Biochemist: This site poses a problem of mixed chemistry: a largely helical surface where acids, bases and amides surround a few greasy side chains. A binder must cover it without stranding charges away from water. The target is a CARD domain-containing protein from Hyloidea, possibly just one domain of it.

Target: MLSSLYLSVSGCASQEPAKREDQGAAAGDEKHFVDKHRTDLIQRVTLVAPILDDLLQMRLLPCEAYDTVRSINTNQEKMRALYDHVKSWGNKDKDKFLQSLRRHNSPLIRDLEEAKA

Starting antibody Fv: VH: EVQLVESGGGVVQPGRSLRLSCAASGFTFSDYPMHWVRQAPGKGLEWVAVINSPPNKKYYADSVKGRFTISRDNSKSTLYLQMNNLRAEDTAVYYCARIYDWLFSDDDDDDDDLDYWGQGTLVTVSS VL: QSVLTQPPSVSAAPGQKVTISCSGSSSNIGAFGVSWYQQLPGTAPKLLIYDNNKRPSGIPDRFSGSKSGTSATLGITGLQTGDEADYYCGTWEANEDSWVFGGGTKLTVL

Folding the sequences together gives this model.
Amino acid sequence: MLSSLYLSVSGCASQEPAKREDQGAAAGDEKHFVDKHRTDLIQRVTLVAPILDDLLQMRLLPCEAYDTVRSINTNQEKMRALYDHVKSWGNKDKDKFLQSLRRHNSPLIRDLEEAKA
Amino acid sequence: EVQLVESGGGVVQPGRSLRLSCAASGFTFSDYPMHWVRQAPGKGLEWVAVINSPPNKKYYADSVKGRFTISRDNSKSTLYLQMNNLRAEDTAVYYCARIYDWLFSDDDDDDDDLDYWGQGTLVTVSS
Amino acid sequence: QSVLTQPPSVSAAPGQKVTISCSGSSSNIGAFGVSWYQQLPGTAPKLLIYDNNKRPSGIPDRFSGSKSGTSATLGITGLQTGDEADYYCGTWEANEDSWVFGGGTKLTVL
Repeated sequence: MLSSLYLSVSGCASQEPAKREDQGAAAGDEKHFVDKHRTDLIQRVTLVAPILDDLLQMRLLPCEAYDTVRSINTNQEKMRALYDHVKSWGNKDKDKFLQSLRRHNSPLIRDLEEAKA
Repeated sequence: EVQLVESGGGVVQPGRSLRLSCAASGFTFSDYPMHWVRQAPGKGLEWVAVINSPPNKKYYADSVKGRFTISRDNSKSTLYLQMNNLRAEDTAVYYCARIYDWLFSDDDDDDDDLDYWGQGTLVTVSS
Repeated sequence: QSVLTQPPSVSAAPGQKVTISCSGSSSNIGAFGVSWYQQLPGTAPKLLIYDNNKRPSGIPDRFSGSKSGTSATLGITGLQTGDEADYYCGTWEANEDSWVFGGGTKLTVL
């Protein structure tokens, strides 16, 4: 990735994410898929940048956090830093994250979903 | 009232360039990814390109990669398609569209995030 | 050839029922919500169904959608001559990072 593409920071203007009200947590407190598979996702997701782009568009990741995670050198460290935000999201927001994962890392998500069955 | 108004279509010779514009109003343009979709005479819909709203991500159909560039100016609520090295196969009506996408929907219960399509602008590539 | 396969045409008499199929794969219909579009002659496409089975305001409930596995279906009951149009399915395709449409189905009301 060229450093000039990283500098598209000017497109990341000033939008504060809305506060998230409780989204109605799943009954029984079972972990969400993205929480259950945190270790696998950190280790195996390779296309992190497209996911960050989706989360910025959704306003789930504020501009400062987006820039911070984008600046990290490895995919694994990017994913760890991202999870500091994800783990506090409600289930509806985690569903959006999972769908972004399906769009950009589809074979991995299919593998993890099939193992669970 | 949501409006998408395309402009810039016309007749052009092969190998030449053309730039389409789409003026958006009636919604917060900067909240939505935007698409170009084309339809050759008597044929079906062919998706052309999408640009997300920051804008920092663009995707293209294989048939136009390297020749077409999608862009947007959020301050003017305007979407663009730069079409270079035009071919006869590019002859079509070009639609500007906001396409419903669950991923970028912000509400469970109303029509605010649904599709809107312009009326299209005709591009004819012929000698 | 379209990634999403629809029959080229269907027909039925006024008042009858018709279904239009859309066959895809695990990278599109199997993973993402399906939309259906009506295109009347000389007009832009109009959204009929989104998220597999939801109707926008103003779309009558005689239009319905469903999905099973990697296949989606548009159902139209109480056919009217004004339903004569081209119908398209659409969804996201993960393998290409793109939106895709089916090839379209021409509905004739006899």

Numbering is sequential along each chain. How should I read the comparisons?

Structural biologist: Structures and outcomes alike are computed, with no affinity measured. Each variant is built on the best design so far, the incumbent, and judged against it. Antibody residues are marked heavy or light; the rest are the target's.

Biochemist: Light Trp92, in CDR-L3, rests against target Arg103. After Trp92Phe, is binding predicted to be more or less avid?

Structural biologist: More avid, it seems, so this becomes the incumbent. Phenylalanine still meets Arg103, while heavy Asn56 loses a hydrogen bond to target Asp53. Either ring suits an arginine, and the contacts don't explain the gain.

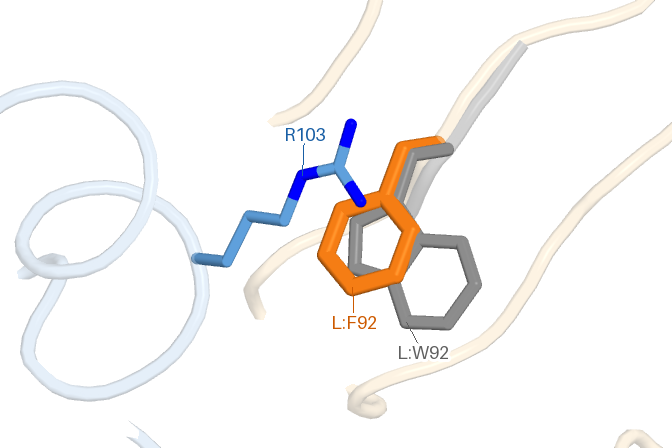
Light Trp92Phe beside target Arg103, with the old side chain gray, the new one orange and target residues blue. Throughout, dashed lines are the polar contacts of just the one model drawn; the discussion ignores those that don't recur across predictions.

Biochemist: Light Phe32, in CDR-L1, lies against target Gln99, Arg102 and Arg103. Does Phe32Arg weaken predicted binding?

Structural biologist: Yes, greatly. No reliable pose emerges. A positive charge facing two arginines probably brings repulsion where the ring offered packing.

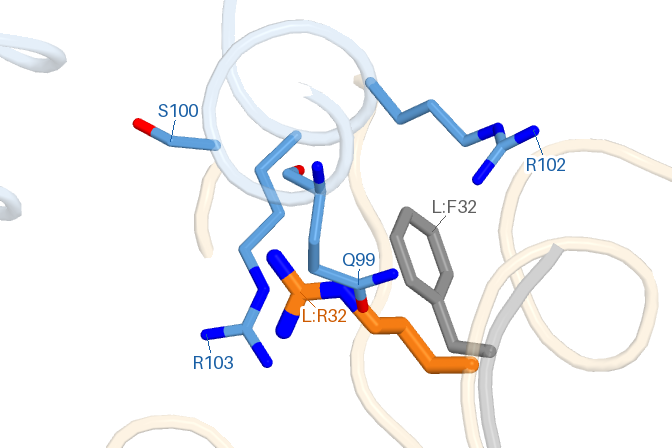
Light Phe32Arg overlaid on the earlier pose, near target Gln99, Arg102 and Arg103.

Biochemist: In CDR-H2, heavy Asn52 grazes target Asp53 and Gln57, and heavy Pro55 touches Asp53. For deciding what to keep, should Asn52Gln with Pro55Val bind worse than the incumbent?

Structural biologist: No, it should bind better, and both swaps are kept. Gln52 hydrogen-bonds to target Asp54 and Gln57, while Val55 covers Asp53, Leu56 and Tyr66. Longer polar reach and broader hydrophobic packing are both plausible, but I can't divide the credit.

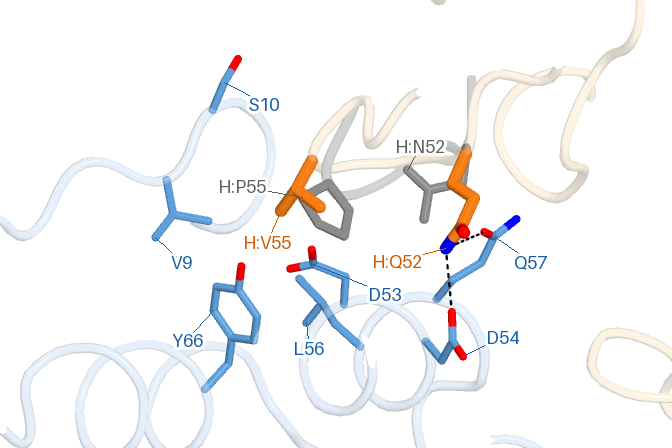
Heavy Asn52Gln and Pro55Val among target Asp53, Asp54, Leu56, Gln57 and Tyr66.

Biochemist: Heavy Trp102, in CDR-H3, spreads over target Asp95, Lys96 and Gln99, with a backbone hydrogen bond to Lys96. Does Trp102Ser enhance modelled binding?

Structural biologist: No, it reduces it. Serine keeps the backbone bond and adds a hydrogen bond to Gln99, but the ring's packing goes, as does light Phe32's contact with Gln99. A small polar link apparently can't replace that broad cover.

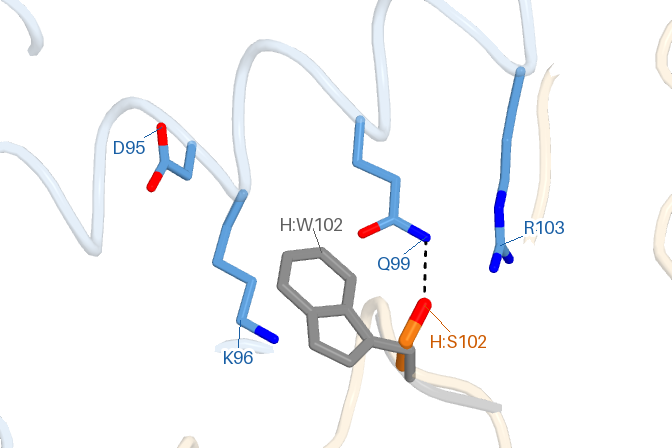
Heavy Trp102Ser with target Asp95, Lys96 and Gln99.

Biochemist: Light Phe92 leans on target Arg103. After Phe92Asp, is binding expected to be more or less avid?

Structural biologist: Much less avid. Aspartate does form a salt bridge with Arg103, and a few contacts appear elsewhere, but CDR-H2 loses touches on target Asp53, Asp54 and Tyr66. The ion pair may not repay the cost of dehydrating a carboxylate and giving up the ring.

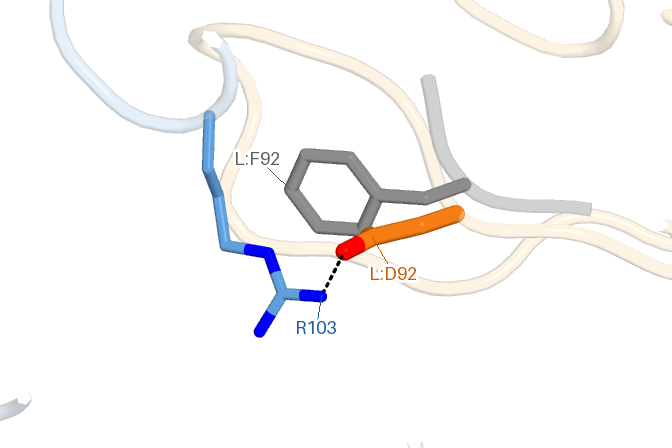
Light Phe92Asp beside target Arg103.

Biochemist: Heavy Asp31, in CDR-H1, makes a salt bridge with target Arg59. Does Asp31Asn weaken predicted binding?

Structural biologist: No, it looks unaffected, and the incumbent stays. Asparagine hydrogen-bonds to the same arginine, so a neutral polar partner seems sufficient.

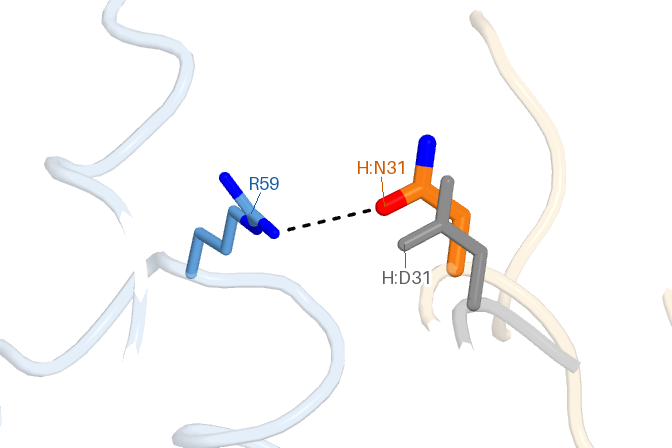
Heavy Asp31Asn beside target Arg59.

Biochemist: Heavy Ser105 hydrogen-bonds through its backbone to target Lys96. Should Ser105Ala bind worse than the incumbent?

Structural biologist: No, the prediction is about the same, so serine remains. Alanine makes the same backbone bond, which suggests the hydroxyl adds little.

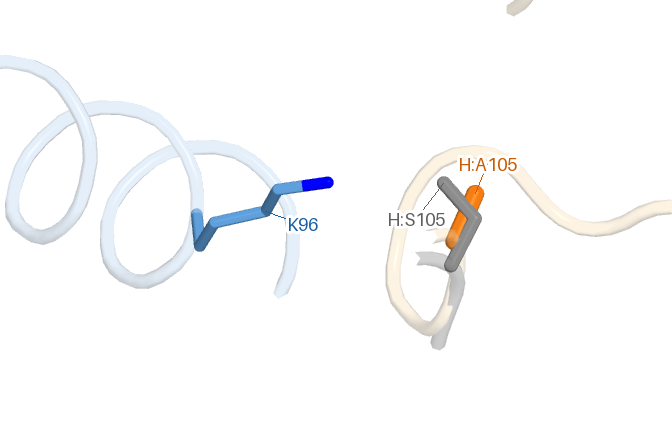
Heavy Ser105Ala beside target Lys96.

Biochemist: Heavy Gln52 hydrogen-bonds to target Asp54 and Gln57, and heavy Asp101 pairs with target Arg103. Does Gln52Phe with Asp101Leu enhance computed binding?

Structural biologist: No, it reduces it sharply, leaving no trustworthy pose. Both swaps put hydrophobic groups where charged target residues had polar partners. Either could be responsible, and the ring might also crowd its neighbors.

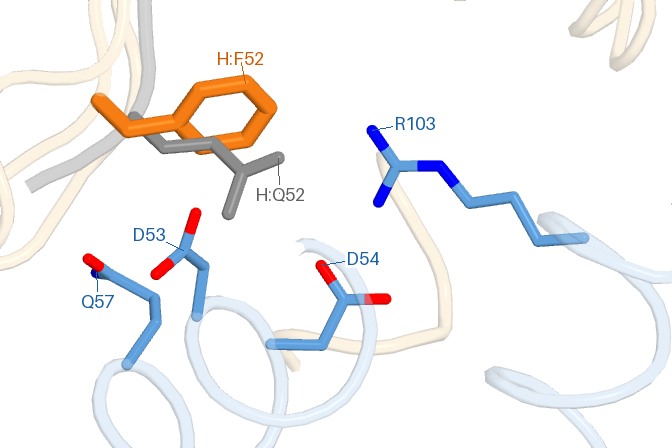
Heavy Gln52Phe near target Asp53, Asp54 and Gln57.

Biochemist: Take that salt bridge from heavy Asp101 to target Arg103 again, along with light Ser26, which only brushes target Arg110. After heavy Asp101Asn and light Ser26Asp, is predicted binding more or less avid?

Structural biologist: Far less avid, again without a dependable pose. Asparagine keeps the shape but drops the charge. Since both variants that remove Asp101 fare so poorly, I suspect its salt bridge matters, though neither changes it alone.

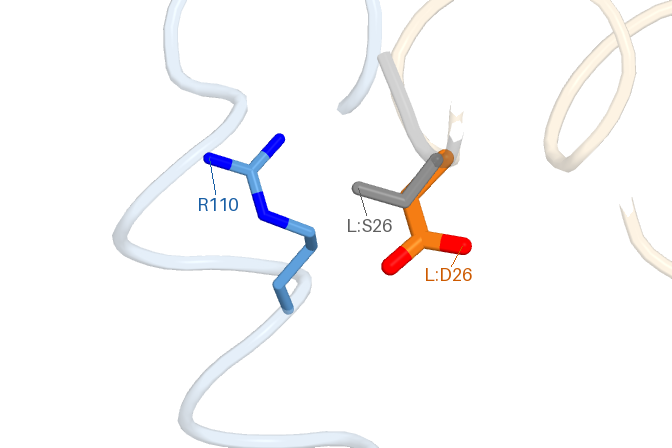
Light Ser26Asp overlaid on the earlier pose, near target Arg110.

Biochemist: Heavy Pro54 sits against target Leu56. Does Pro54Ile weaken modelled binding?

Structural biologist: No, it strengthens it, giving a new incumbent. Isoleucine contacts both Leu56 and Gln57, and Gln57 also gains packing from heavy Gln52 and a hydrogen bond from heavy Ser53. The branched side chain probably fills the space better, and removing proline may let the loop settle.

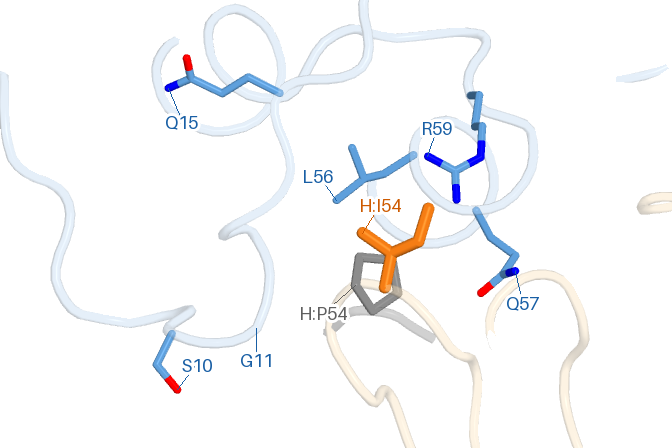
Heavy Pro54Ile with target Leu56, Gln57 and Arg59.

Biochemist: Heavy Gln52 now bonds to target Asp54 and lies against Gln57, while light Asp97 hydrogen-bonds to target His104. Should heavy Gln52Leu with light Asp97Asn bind worse than the incumbent?

Structural biologist: No, it should bind about equally, and neither swap is adopted. Leu52 keeps only the Gln57 contact, and Asn97 still bonds to His104. The pose shifts: heavy Ile54 and Val55 gain backbone bonds to Gln57 and heavy Lys57 pairs with target Asp53, while heavy Pro33 and Val55 shed some packing. Those gains may offset the losses.

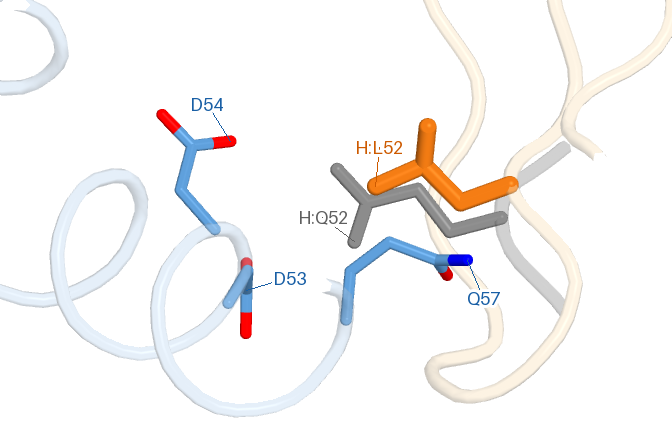
Heavy Gln52Leu near target Asp53, Asp54 and Gln57.

Biochemist: Heavy Trp102 still covers target Asp95, Lys96 and Gln99, whereas light Ser98 has no consistent contact. Does heavy Trp102Ser with light Ser98Ala enhance predicted binding?

Structural biologist: No, it reduces it. Ser102 again bonds to Lys96 and Gln99, and Ala98 finds no steady partner. Heavy Leu103 trades packing on Lys96 for target Ser100, and light Phe32 leaves Gln99. This echoes Trp102Ser alone, so the missing ring is the likely cause.

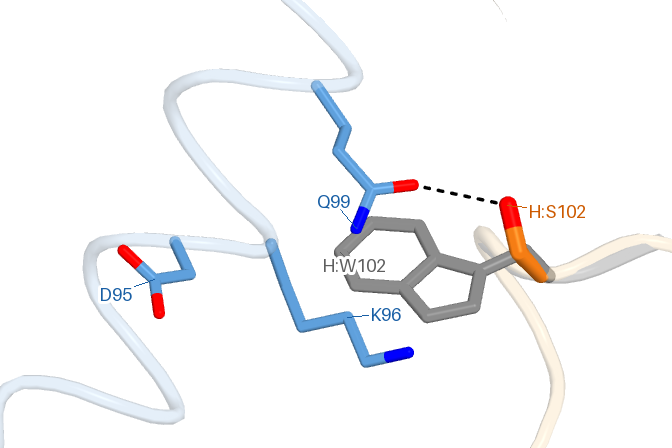
Heavy Trp102Ser among target Asp95, Lys96 and Gln99.

Biochemist: Heavy Phe104 nestles against target Asp54, Gln57 and Met58, and light Phe92 against Arg103. After heavy Phe104Trp and light Phe92Leu, is binding expected to be more or less avid?

Structural biologist: Much less avid. Both new residues keep the old partners, but the pose moves. Despite new contacts elsewhere, heavy Pro33 and Gln52 come off Gln57, and the Gln52 bond to Asp54 goes. Extra bulk at heavy 104, the lost ring at light 92, or both could be to blame.

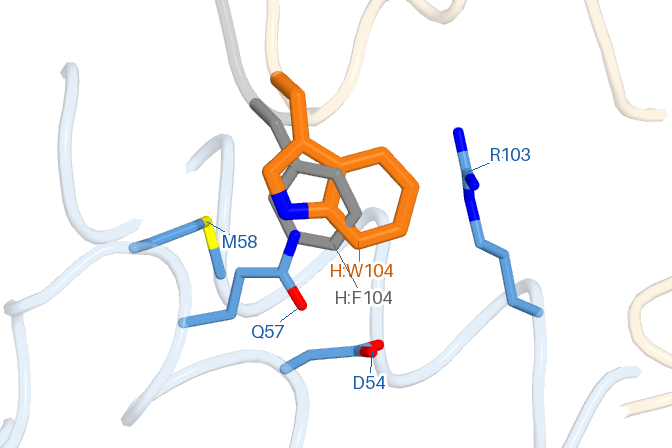
Heavy Phe104Trp with target Asp54, Gln57 and Met58.

Biochemist: Heavy Val55 touches target Asp53, Leu56 and Tyr66. Does Val55Phe weaken computed binding?

Structural biologist: Yes, it does. The ring meets the same residues, but its surroundings rearrange. Heavy Gln52 trades its Asp54 bond for one to Gln57, which loses packing from both Gln52 and heavy Pro33. Other polar links form, yet phenylalanine seems too bulky for the loop to sit as before.

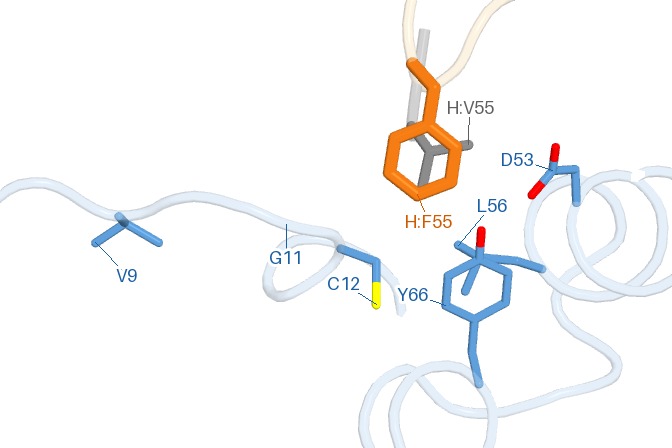
Heavy Val55Phe near target Asp53, Leu56 and Tyr66.

Biochemist: Heavy Lys57 lies against target Asp53, and light Phe92 against target Arg103. Should heavy Lys57Arg with light Phe92Arg bind worse than the incumbent?

Structural biologist: Yes, far worse by prediction, with no credible pose. Placing Arg92 beside Arg103 is the likelier trouble, since the heavy swap preserves its charge, but this variant doesn't separate them.

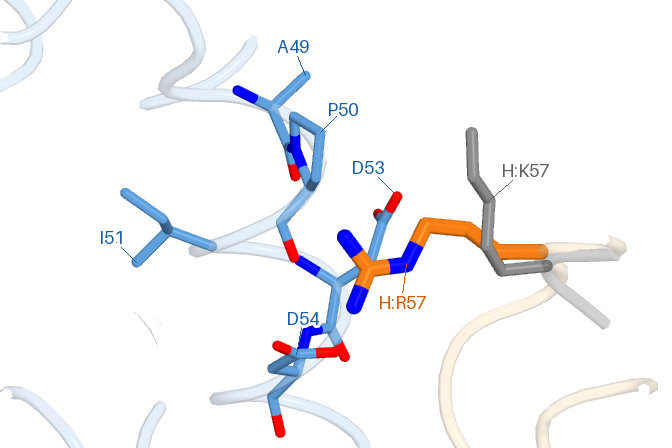
Heavy Lys57Arg overlaid on the earlier pose, near target Pro50, Asp53 and Asp54.

Biochemist: What about light Phe92Trp, restoring the original ring against target Arg103? Does it enhance modelled binding?

Structural biologist: No, binding looks unaltered, and phenylalanine stays. Tryptophan packs against Arg103 too, while heavy Ile54 loses contact with target Gln57. Phenylalanine's earlier advantage doesn't show in this setting, so having an aromatic ring probably matters more than which one.

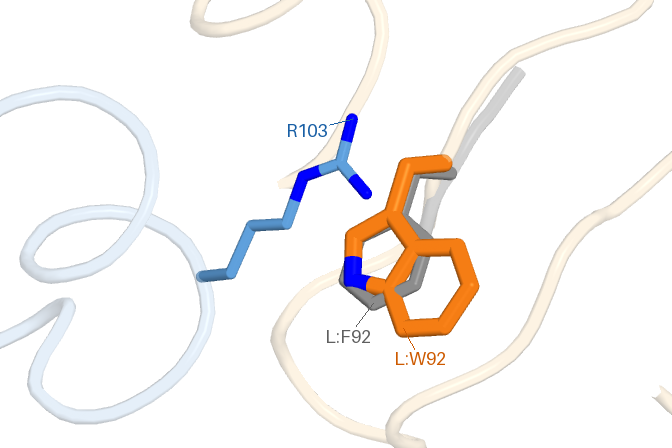
Light Phe92Trp beside target Arg103.

Biochemist: Light Phe32 contacts target Gln99, Arg102 and Arg103. After Phe32Trp, is predicted binding more or less avid?

Structural biologist: Far less avid. Tryptophan keeps those partners, but heavy Pro33, Gln52 and Val55 lose contacts with target Gln57, Asp54 and Tyr66, respectively, while heavy Ile54 and Lys57 gain polar links. The larger ring may disturb how the Fv sits, though the contacts alone don't explain so large a drop.

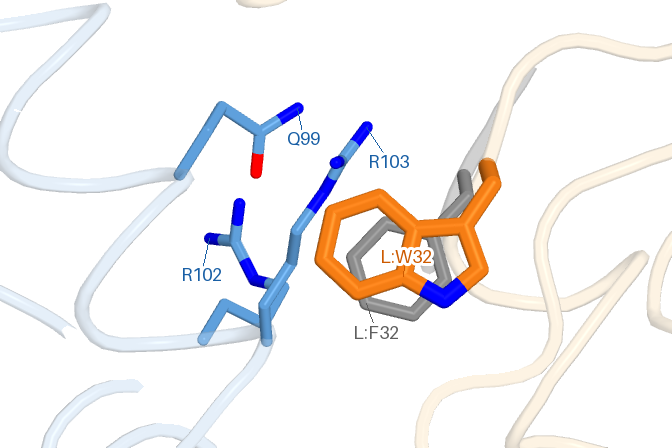
Light Phe32Trp with target Gln99, Arg102 and Arg103.

Biochemist: Which design comes out best overall?

Structural biologist: The one carrying light Trp92Phe and heavy Asn52Gln, Pro54Ile and Pro55Val. It is predicted to bind far better than the start, with a confidently modelled interface.

Final design: VH: EVQLVESGGGVVQPGRSLRLSCAASGFTFSDYPMHWVRQAPGKGLEWVAVIQSIVNKKYYADSVKGRFTISRDNSKSTLYLQMNNLRAEDTAVYYCARIYDWLFSDDDDDDDDLDYWGQGTLVTVSS VL: QSVLTQPPSVSAAPGQKVTISCSGSSSNIGAFGVSWYQQLPGTAPKLLIYDNNKRPSGIPDRFSGSKSGTSATLGITGLQTGDEADYYCGTFEANEDSWVFGGGTKLTVL

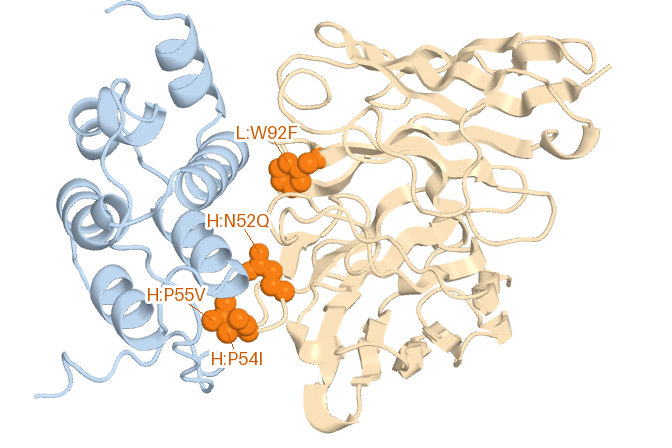
The final complex, with the target pale blue, the binder pale orange and side chains that differ from the start as orange spheres.

Biochemist: So what does this target want from a binder?

Structural biologist: The predictions favor close-fitting hydrophobic cover with selected polar partners. Around target Leu56, Gln57 and Tyr66, that means branched side chains of moderate size, heavy Ile54 and Val55, with heavy Gln52 reaching Asp54, though that bond may be replaceable. In CDR-H3, they favor the broad ring of heavy Trp102 over target Asp95, Lys96 and Gln99. Heavy Leu103 and Phe104 cover target Met58 and its neighbors, although neither was varied alone.

Around target Arg103, they favor phenylalanine at light 32, phenylalanine or tryptophan at light 92, and probably the acid of heavy Asp101. There is more latitude in the charge of heavy Asp31, the hydroxyl of heavy Ser105 and perhaps the charge of light Asp97.

They argue against replacing those light-chain rings with charged residues, even one that makes a salt bridge, against shrinking heavy 102 to serine, and against larger rings at heavy 55 or light 32.